Biochemist: The target is a PTS EIIB type-4 domain-containing protein from Coriobacteriaceae.

Target sequence: MVELLRVDDRLLHGQVAYAWSKSLPINLIVIANDEVSQDKTAKATFALAKPAGMNLVISTIKKTIAFLGSEKARNYRALVLVNNLDDAAAIARSTEGISAINVGGMRECDGSKRYLPAVCLTPHDTEVIAALSHEGYEVYAQQVPSDTKTNLAGLLG

Starting minibinder: SAEDIRELIEDQDELFRELERYFLRAIREGGNGRHTREEAASMLREAREQHERFIEILREELERLEQ

Co-folded model of the target and the binder:
């Protein structure tokens, strides 16, 4: 089952891996990204950042959805990482048991506005968040477990 | 699908082989800037055990899907 579906534009980095693996009963990390799945250098970097004692899957969005829908996936407690809200939406809509989407780090890019210290969103991002909220998903900002959650649909609305 | 799971198995095998090559090199060279020889050996043993268990689970799912 999916313990956390998280959007982070850096995907997996040491503080994220360490903090969340300590606070949640996670035994599997899934990096779901079509570009990274084809990039051997990026995959090696993420493999070395993995916390001890858990598995790492680096795969496309499609293969991730196939795995998460499998009976064997239910035996895992997964942290699923994507680097954009569109991919988070695709996974959430295609996977039973996901009701919330964590937004970690979203750095400034062309056309984005800063809504929180770690969260910059484009107009498209705000549309995706609104749609997910209307579908019943909680979309919240929380960089590390010690931060308070901030509901993004409420903040934007 | 069964094909998506089969491809995932292949991807995981490739990832493990890359990790294995990295750690074996560190062991042969007596360590490197990130890991001592002993750390690299311990991490390789853990990585192999985790990989073998995960692949077994994926193969069982593949068998289920192909029934």
């Amino acid at each position: 089952m999916v313990e956390l579906l998280r959007v982070d534009d850096r995907l997996l980095h040491g503080q994220v891996a360490y903090a969340w693996s300590k606070s949640l009963p996670i035994n599997l990390i899934v990096i779901a990204n079509d570009e990274v799945s084809q990039d051997k250098t990026a995959k090696a970097t993420f493999a070395l950042a993995k916390p001890a004692g858990m598995n790492l899957v680096i795969s496309t969005i499609k293969k991730t959805i196939a795995f998460l829908g499998s009976e064997k996936a239910r035996n895992y407690r997964a942290l699923v990482l994507v680097n954009n809200l569109d991919d988070a939406a695709a996974i959430a809509r295609s996977t039973e048991g996901i009701s919330a989407i964590n937004v970690g780090g979203m750095r400034e890019c062309d056309g984005s506005k800063r809504y929180l210290p770690a969260v910059c969103l484009t107009p498209h991002d705000t549309e995706v968040i609104a749609a997910l909220s209307h579908e019943g998903y909680e979309v919240y900002a929380q960089q590390v477990p010690s931060d308070t959650k901030t509901n993004l649909a409420g903040l934007l609305g | 699908s069964a094909e998506d799971i089969r491809e995932l198995i292949e991807d995981q095998d490739e990832l493990f082989r890359e990790l294995e090559r990295y750690f074996l090199r560190a062991i042969r060279e007596g360590g490197n800037g990130r890991h001592t020889r002993e750390e690299a050996a311990s991490m390789l043993r853990e990585a192999r055990e985790q990989h073998e268990r995960f692949i077994e689970i994926l193969r069982e799912e593949l068998e289920r899907l192909e029934q």

Structural biologist: None of these binders has been made or assayed; structures and binding effects alike are predictions.

Biochemist: The first mutant combines E46N and R64Q. In the binder's second helix, E46 hydrogen-bonds to target G53's backbone, and R64 forms a salt bridge with target E71. Is this predicted to be a better binder?

Structural biologist: No, a much worse one, with no reliable docking. Losing either interaction could be responsible.

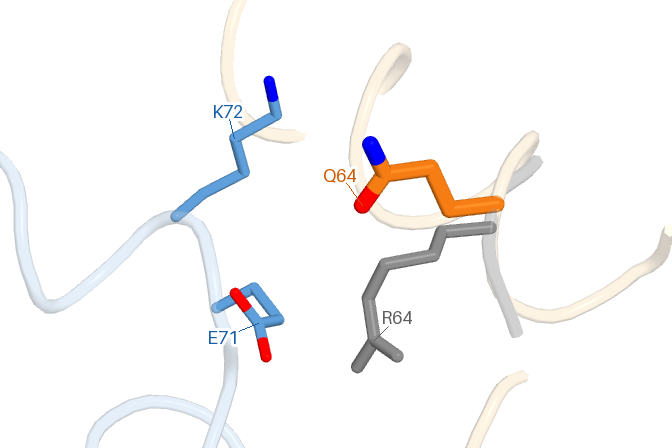
R64Q near target E71 and K72, with the old side chain gray, the new orange and target residues blue. In every panel, a dashed line is a polar contact in that particular model; the description keeps to bonds found in a majority of the models.

Biochemist: Are M43K and F54L together an upgrade or a downgrade? Binder M43 makes no lasting target contact, while F54 rests against target L28, V57, F67 and Y76.

Structural biologist: A large predicted upgrade, giving a new incumbent. Binder K43 also makes no lasting contact, and L54 keeps V57 and Y76. Leucine may fit this hydrophobic patch more comfortably, though the credit can't be divided.

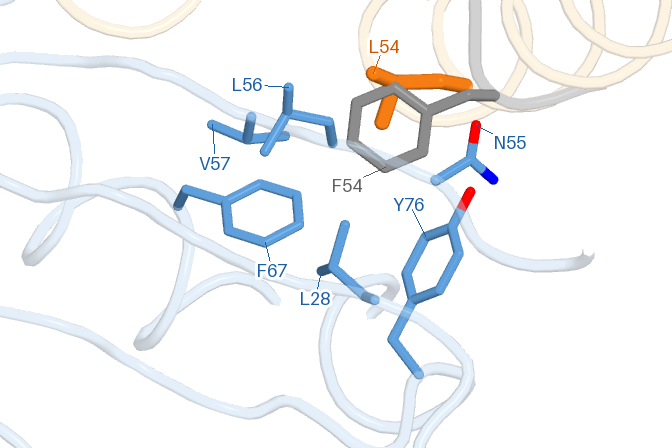
F54L amid target L28, N55, L56, V57, F67 and Y76.

Biochemist: Could D4Y with L58R tighten the hold? D4, in the first helix, touches target K62, K63 and A66, pairing with K62's charge. L58 contacts target F67.

Structural biologist: No, the modelled hold is far looser, and the binder docks differently. Y4 has no stable partner, while R58 meets target T41 and forms a salt bridge with D39. Removing one charge and putting another against F67 plausibly undermines the original arrangement.

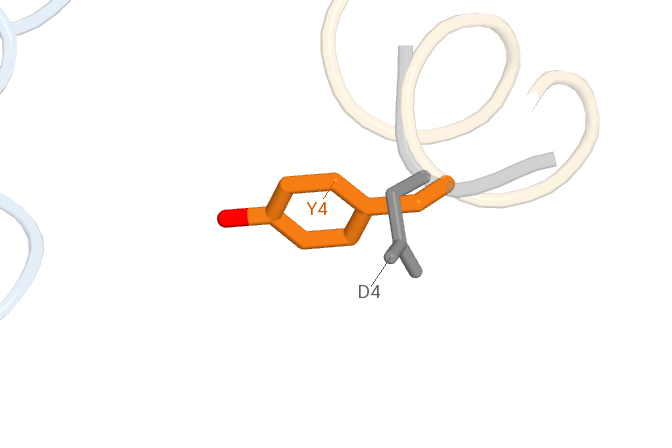
D4Y, with the old binder overlaid on the new pose and no target residue close enough to draw.

Biochemist: Binder L15 leans on target K43, and E61 on target S70. Do L15Y and E61R damage the interface?

Structural biologist: Yes, predicted binding suffers badly, and no convincing pose emerges. Tyrosine may fit poorly, or arginine may be repelled by the target's lysines.

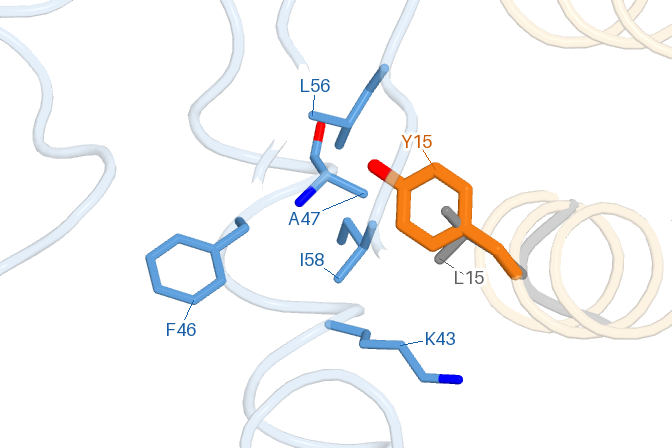
L15Y overlaid on the earlier pose, near target K43, A47 and I58.

Biochemist: Is L54F with I57V a gain or a loss? Binder L54 touches target V57 and Y76, and I57 touches target K72 and Y76.

Structural biologist: A loss, in the prediction. F54 adds N55 and F67, and binder V57 keeps isoleucine's partners, but binder Q12 loses its hydrogen bond to target I58's backbone. That fits a preference for leucine at 54, although valine could contribute.

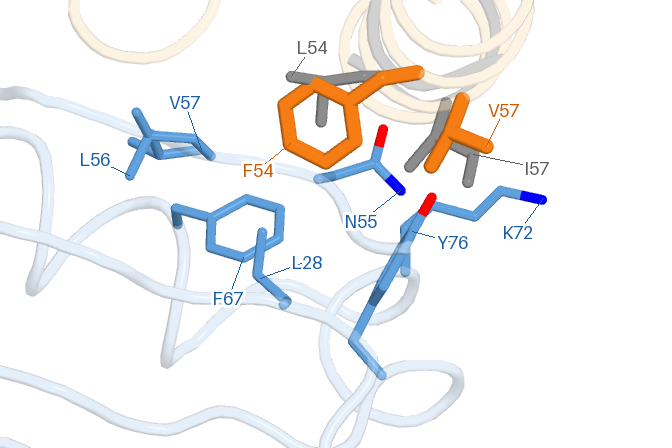
L54F and I57V near target V57, F67, K72 and Y76.

Biochemist: Would L8M with E60W raise or lower binding? Binder L8 sits against target F67, and E60 forms a salt bridge with target K72.

Structural biologist: Lower it sharply, by prediction. M8 and W60 keep those neighbors, but the salt bridge goes, as does Q12's bond to I58. Lost charge pairing or methionine's different shape could explain it.

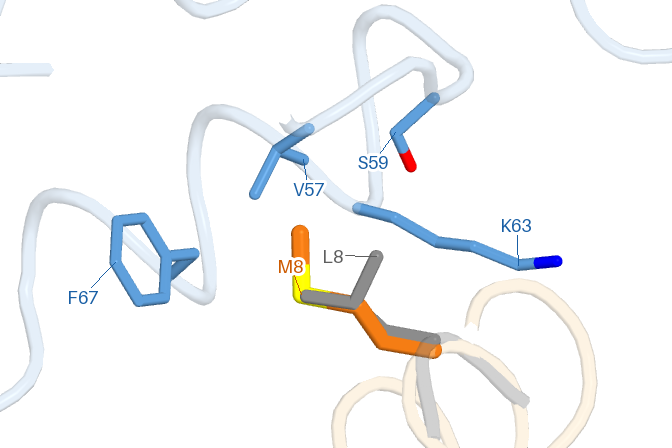
L8M beside target V57, S59, K63 and F67.

Biochemist: Do F23I and R64H make a better binder? F23 contacts target L48, and R64 has its salt bridge to target E71.

Structural biologist: No, a far worse one in the model. I23 only grazes L48, and H64 touches E71 without the bridge. Binder E61 gains a hydrogen bond to target K72's backbone, but binder D4 and I5 slip off K62 and A66, respectively. Shorter, mostly neutral histidine probably replaces arginine poorly, though F23I may also hurt.

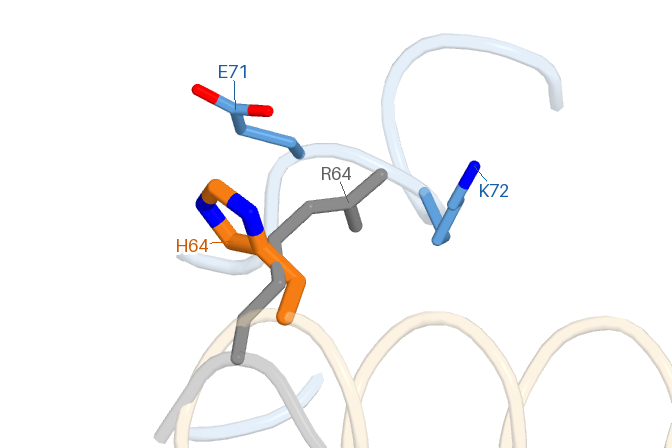
R64H beside target E71 and K72.

Biochemist: Binder R53 just brushes target Y76. Is R53K an upgrade or a downgrade?

Structural biologist: Neither; a predicted sideways move, so the incumbent stays. Lysine keeps the charge and the faint contact, which probably contributes little.

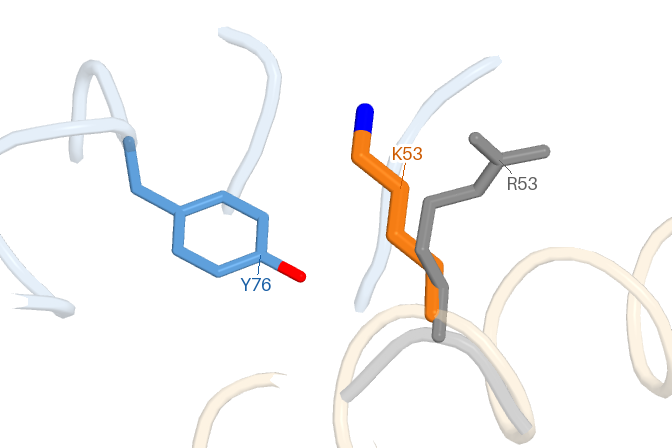
R53K near target Y76.

Biochemist: Binder L19 lies against target A47. Could L19G give a tighter hold?

Structural biologist: No, a much looser one is expected, with no dependable pose. Glycine removes the hydrophobic side chain and probably destabilizes the first helix.

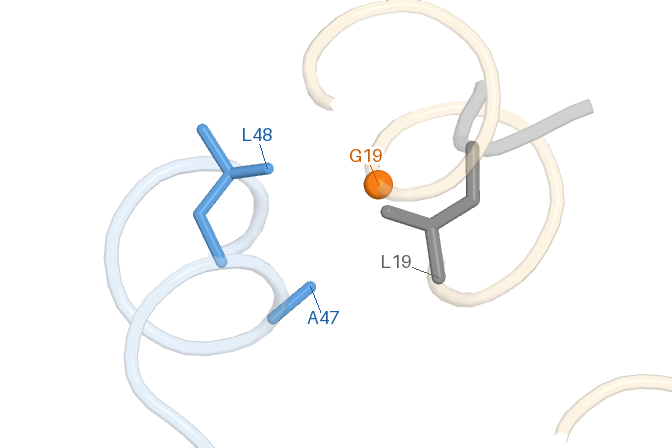
L19G near target A47 and L48.

Biochemist: Binder Q50 touches target M54 and N55, hydrogen-bonding to M54's backbone. Does Q50L damage the interface?

Structural biologist: No, predicted binding benefits, and this becomes the incumbent. L50 keeps both neighbors without that bond, while binder E61 gains one to target K72's backbone. Leucine's nonpolar surface and helix preference may outweigh the lost bond.

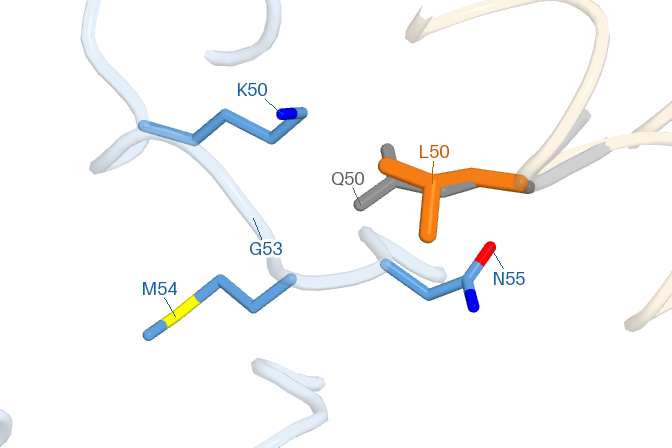
Q50L beside target K50, G53, M54 and N55.

Biochemist: Is L15Y alone a gain or a loss? The incumbent's L15 contacts target K43 and I58.

Structural biologist: A heavy predicted loss, again without a credible pose, so tyrosine needs no help from E61R to do harm. Its bulk or its polar hydroxyl may be unwelcome here.

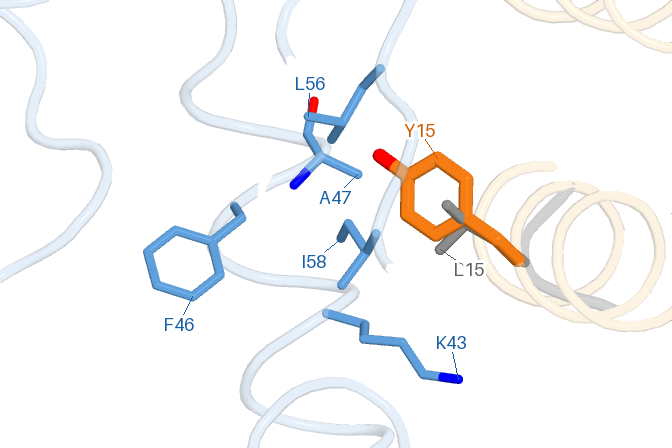
L15Y overlaid on the earlier pose, near target K43, F46, A47, L56 and I58.

Biochemist: L19 now touches target A47 and L48. Would L19N raise or lower binding?

Structural biologist: Lower it greatly, the prediction suggests, leaving the docking uncertain. Like glycine, asparagine is a poor helix former and offers little hydrophobic surface.

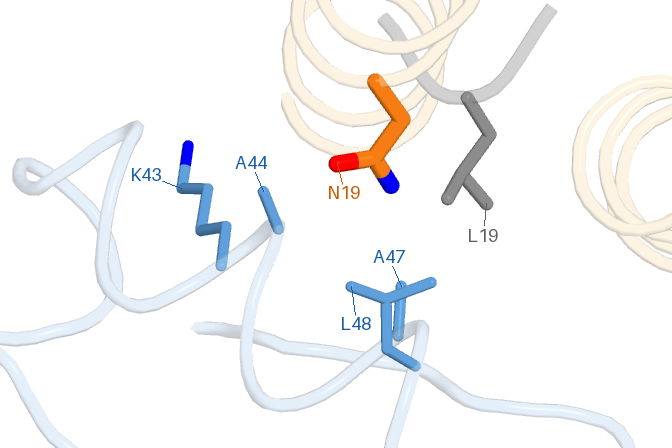
L19N near target K43, A44, A47 and L48.

Biochemist: Binder Q12 hydrogen-bonds to the backbone of target L56 and I58 and rests on V57. Does Q12E improve the binder?

Structural biologist: No, it computes as far worse, with no trustworthy pose. Glutamate has nearly the same shape, but cannot donate a hydrogen bond and probably buries a charge against this target strand.

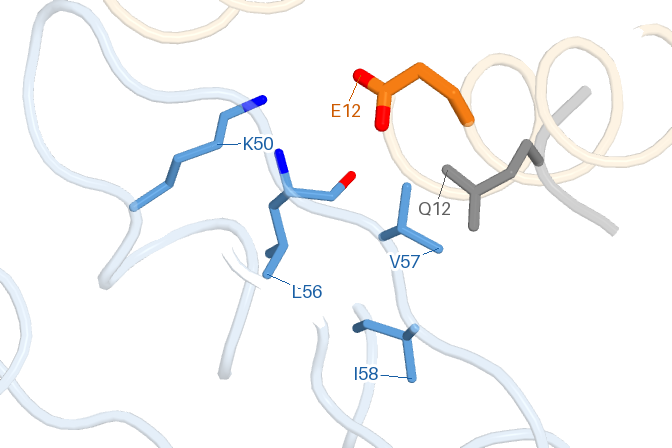
Q12E beside target K50, L56, V57 and I58.

Biochemist: Are E14Y and R34F an upgrade or a downgrade? Binder E14 forms a salt bridge with target K40, while R34, in the loop, skims target L48.

Structural biologist: A steep predicted downgrade, without a settled pose. The lost salt bridge is one suspect, but phenylalanine could also disturb the loop.

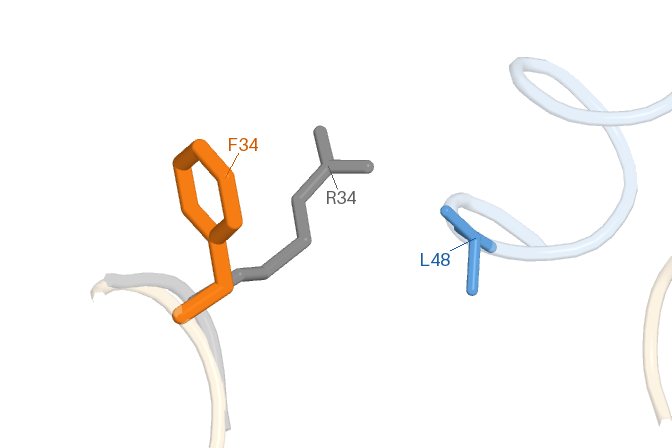
R34F overlaid on the earlier pose, near target L48.

Biochemist: Could S1V with I57E tighten the hold? Binder S1 hardly reaches target A66, and I57 contacts target K72 and Y76.

Structural biologist: No, the modelled hold stays similar, and the incumbent remains. V1 is equally peripheral, while E57 keeps both neighbors and hydrogen-bonds to Y76. Binder L50 gains target G53 and E60 gains a bridge to K72, but L54 loses F67 and E61 loses its K72 backbone bond. These changes may cancel.

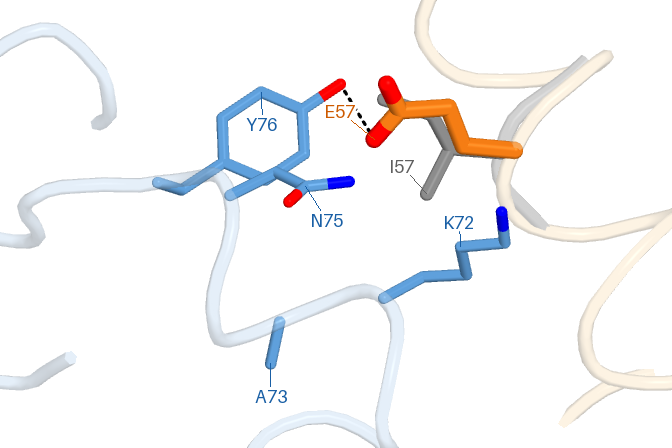
I57E beside target K72, A73, N75 and Y76.

Biochemist: Do L15F and A47E damage the interface? Binder L15 touches target K43 and I58, while the binder's A47 has no regular partner.

Structural biologist: No, predicted binding improves, making this the incumbent. F15 adds target A47 and L56, and E47 forms a salt bridge with target K50, which binder E46 gives up. Binder L50, L54 and I57 gain neighbors, though Q12 loses its I58 bond and L19 leaves target A47. Either substitution could drive the gain, but a ring evidently fits at 15, suggesting that tyrosine's problem is its hydroxyl.

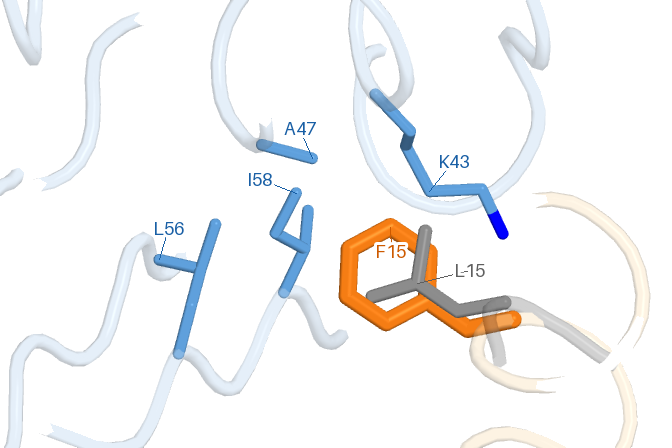
L15F amid target K43, A47, L56 and I58.

Biochemist: Which design comes out best overall?

Structural biologist: That one, carrying L15F, M43K, A47E, Q50L and F54L. It has a confidently modelled interface and is predicted to bind far better than the start.

Final sequence: SAEDIRELIEDQDEFFRELERYFLRAIREGGNGRHTREEAASKLREERELHERLIEILREELERLEQ

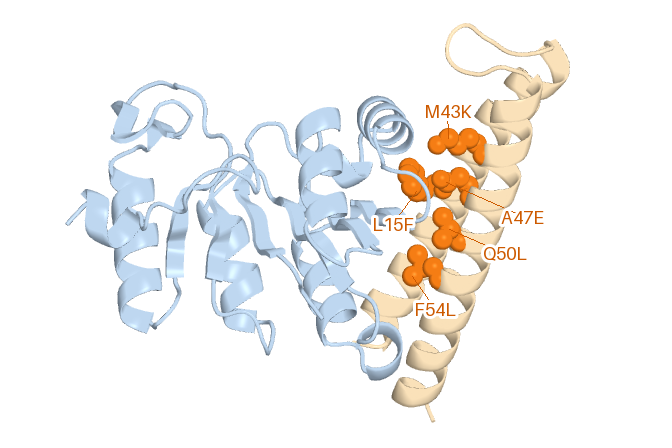
The final complex, with target pale blue, binder pale orange and side chains differing from the start as orange spheres.

Biochemist: What does this target want from a binder?

Structural biologist: The predictions favor a hydrophobic center: binder F15 against target A47, L56 and I58, L50 against M54 and N55, and L8, L54 and L58 around F67. They favor glutamine at binder position 12 for bonding to the target's backbone, and leucine at 19, perhaps partly to support the helix.

Around that center, the best model pairs binder D4, E7, D11, E14, E18 and E47 with target lysines, and R64 with target E71, although no mutant tests these charges singly. Binder positions 1, 53 and 57 appear more tolerant. The predictions argue against glutamate at 12, tyrosine at 15, glycine or asparagine at 19 and, less certainly, phenylalanine at 54 or removing the surrounding salt bridges.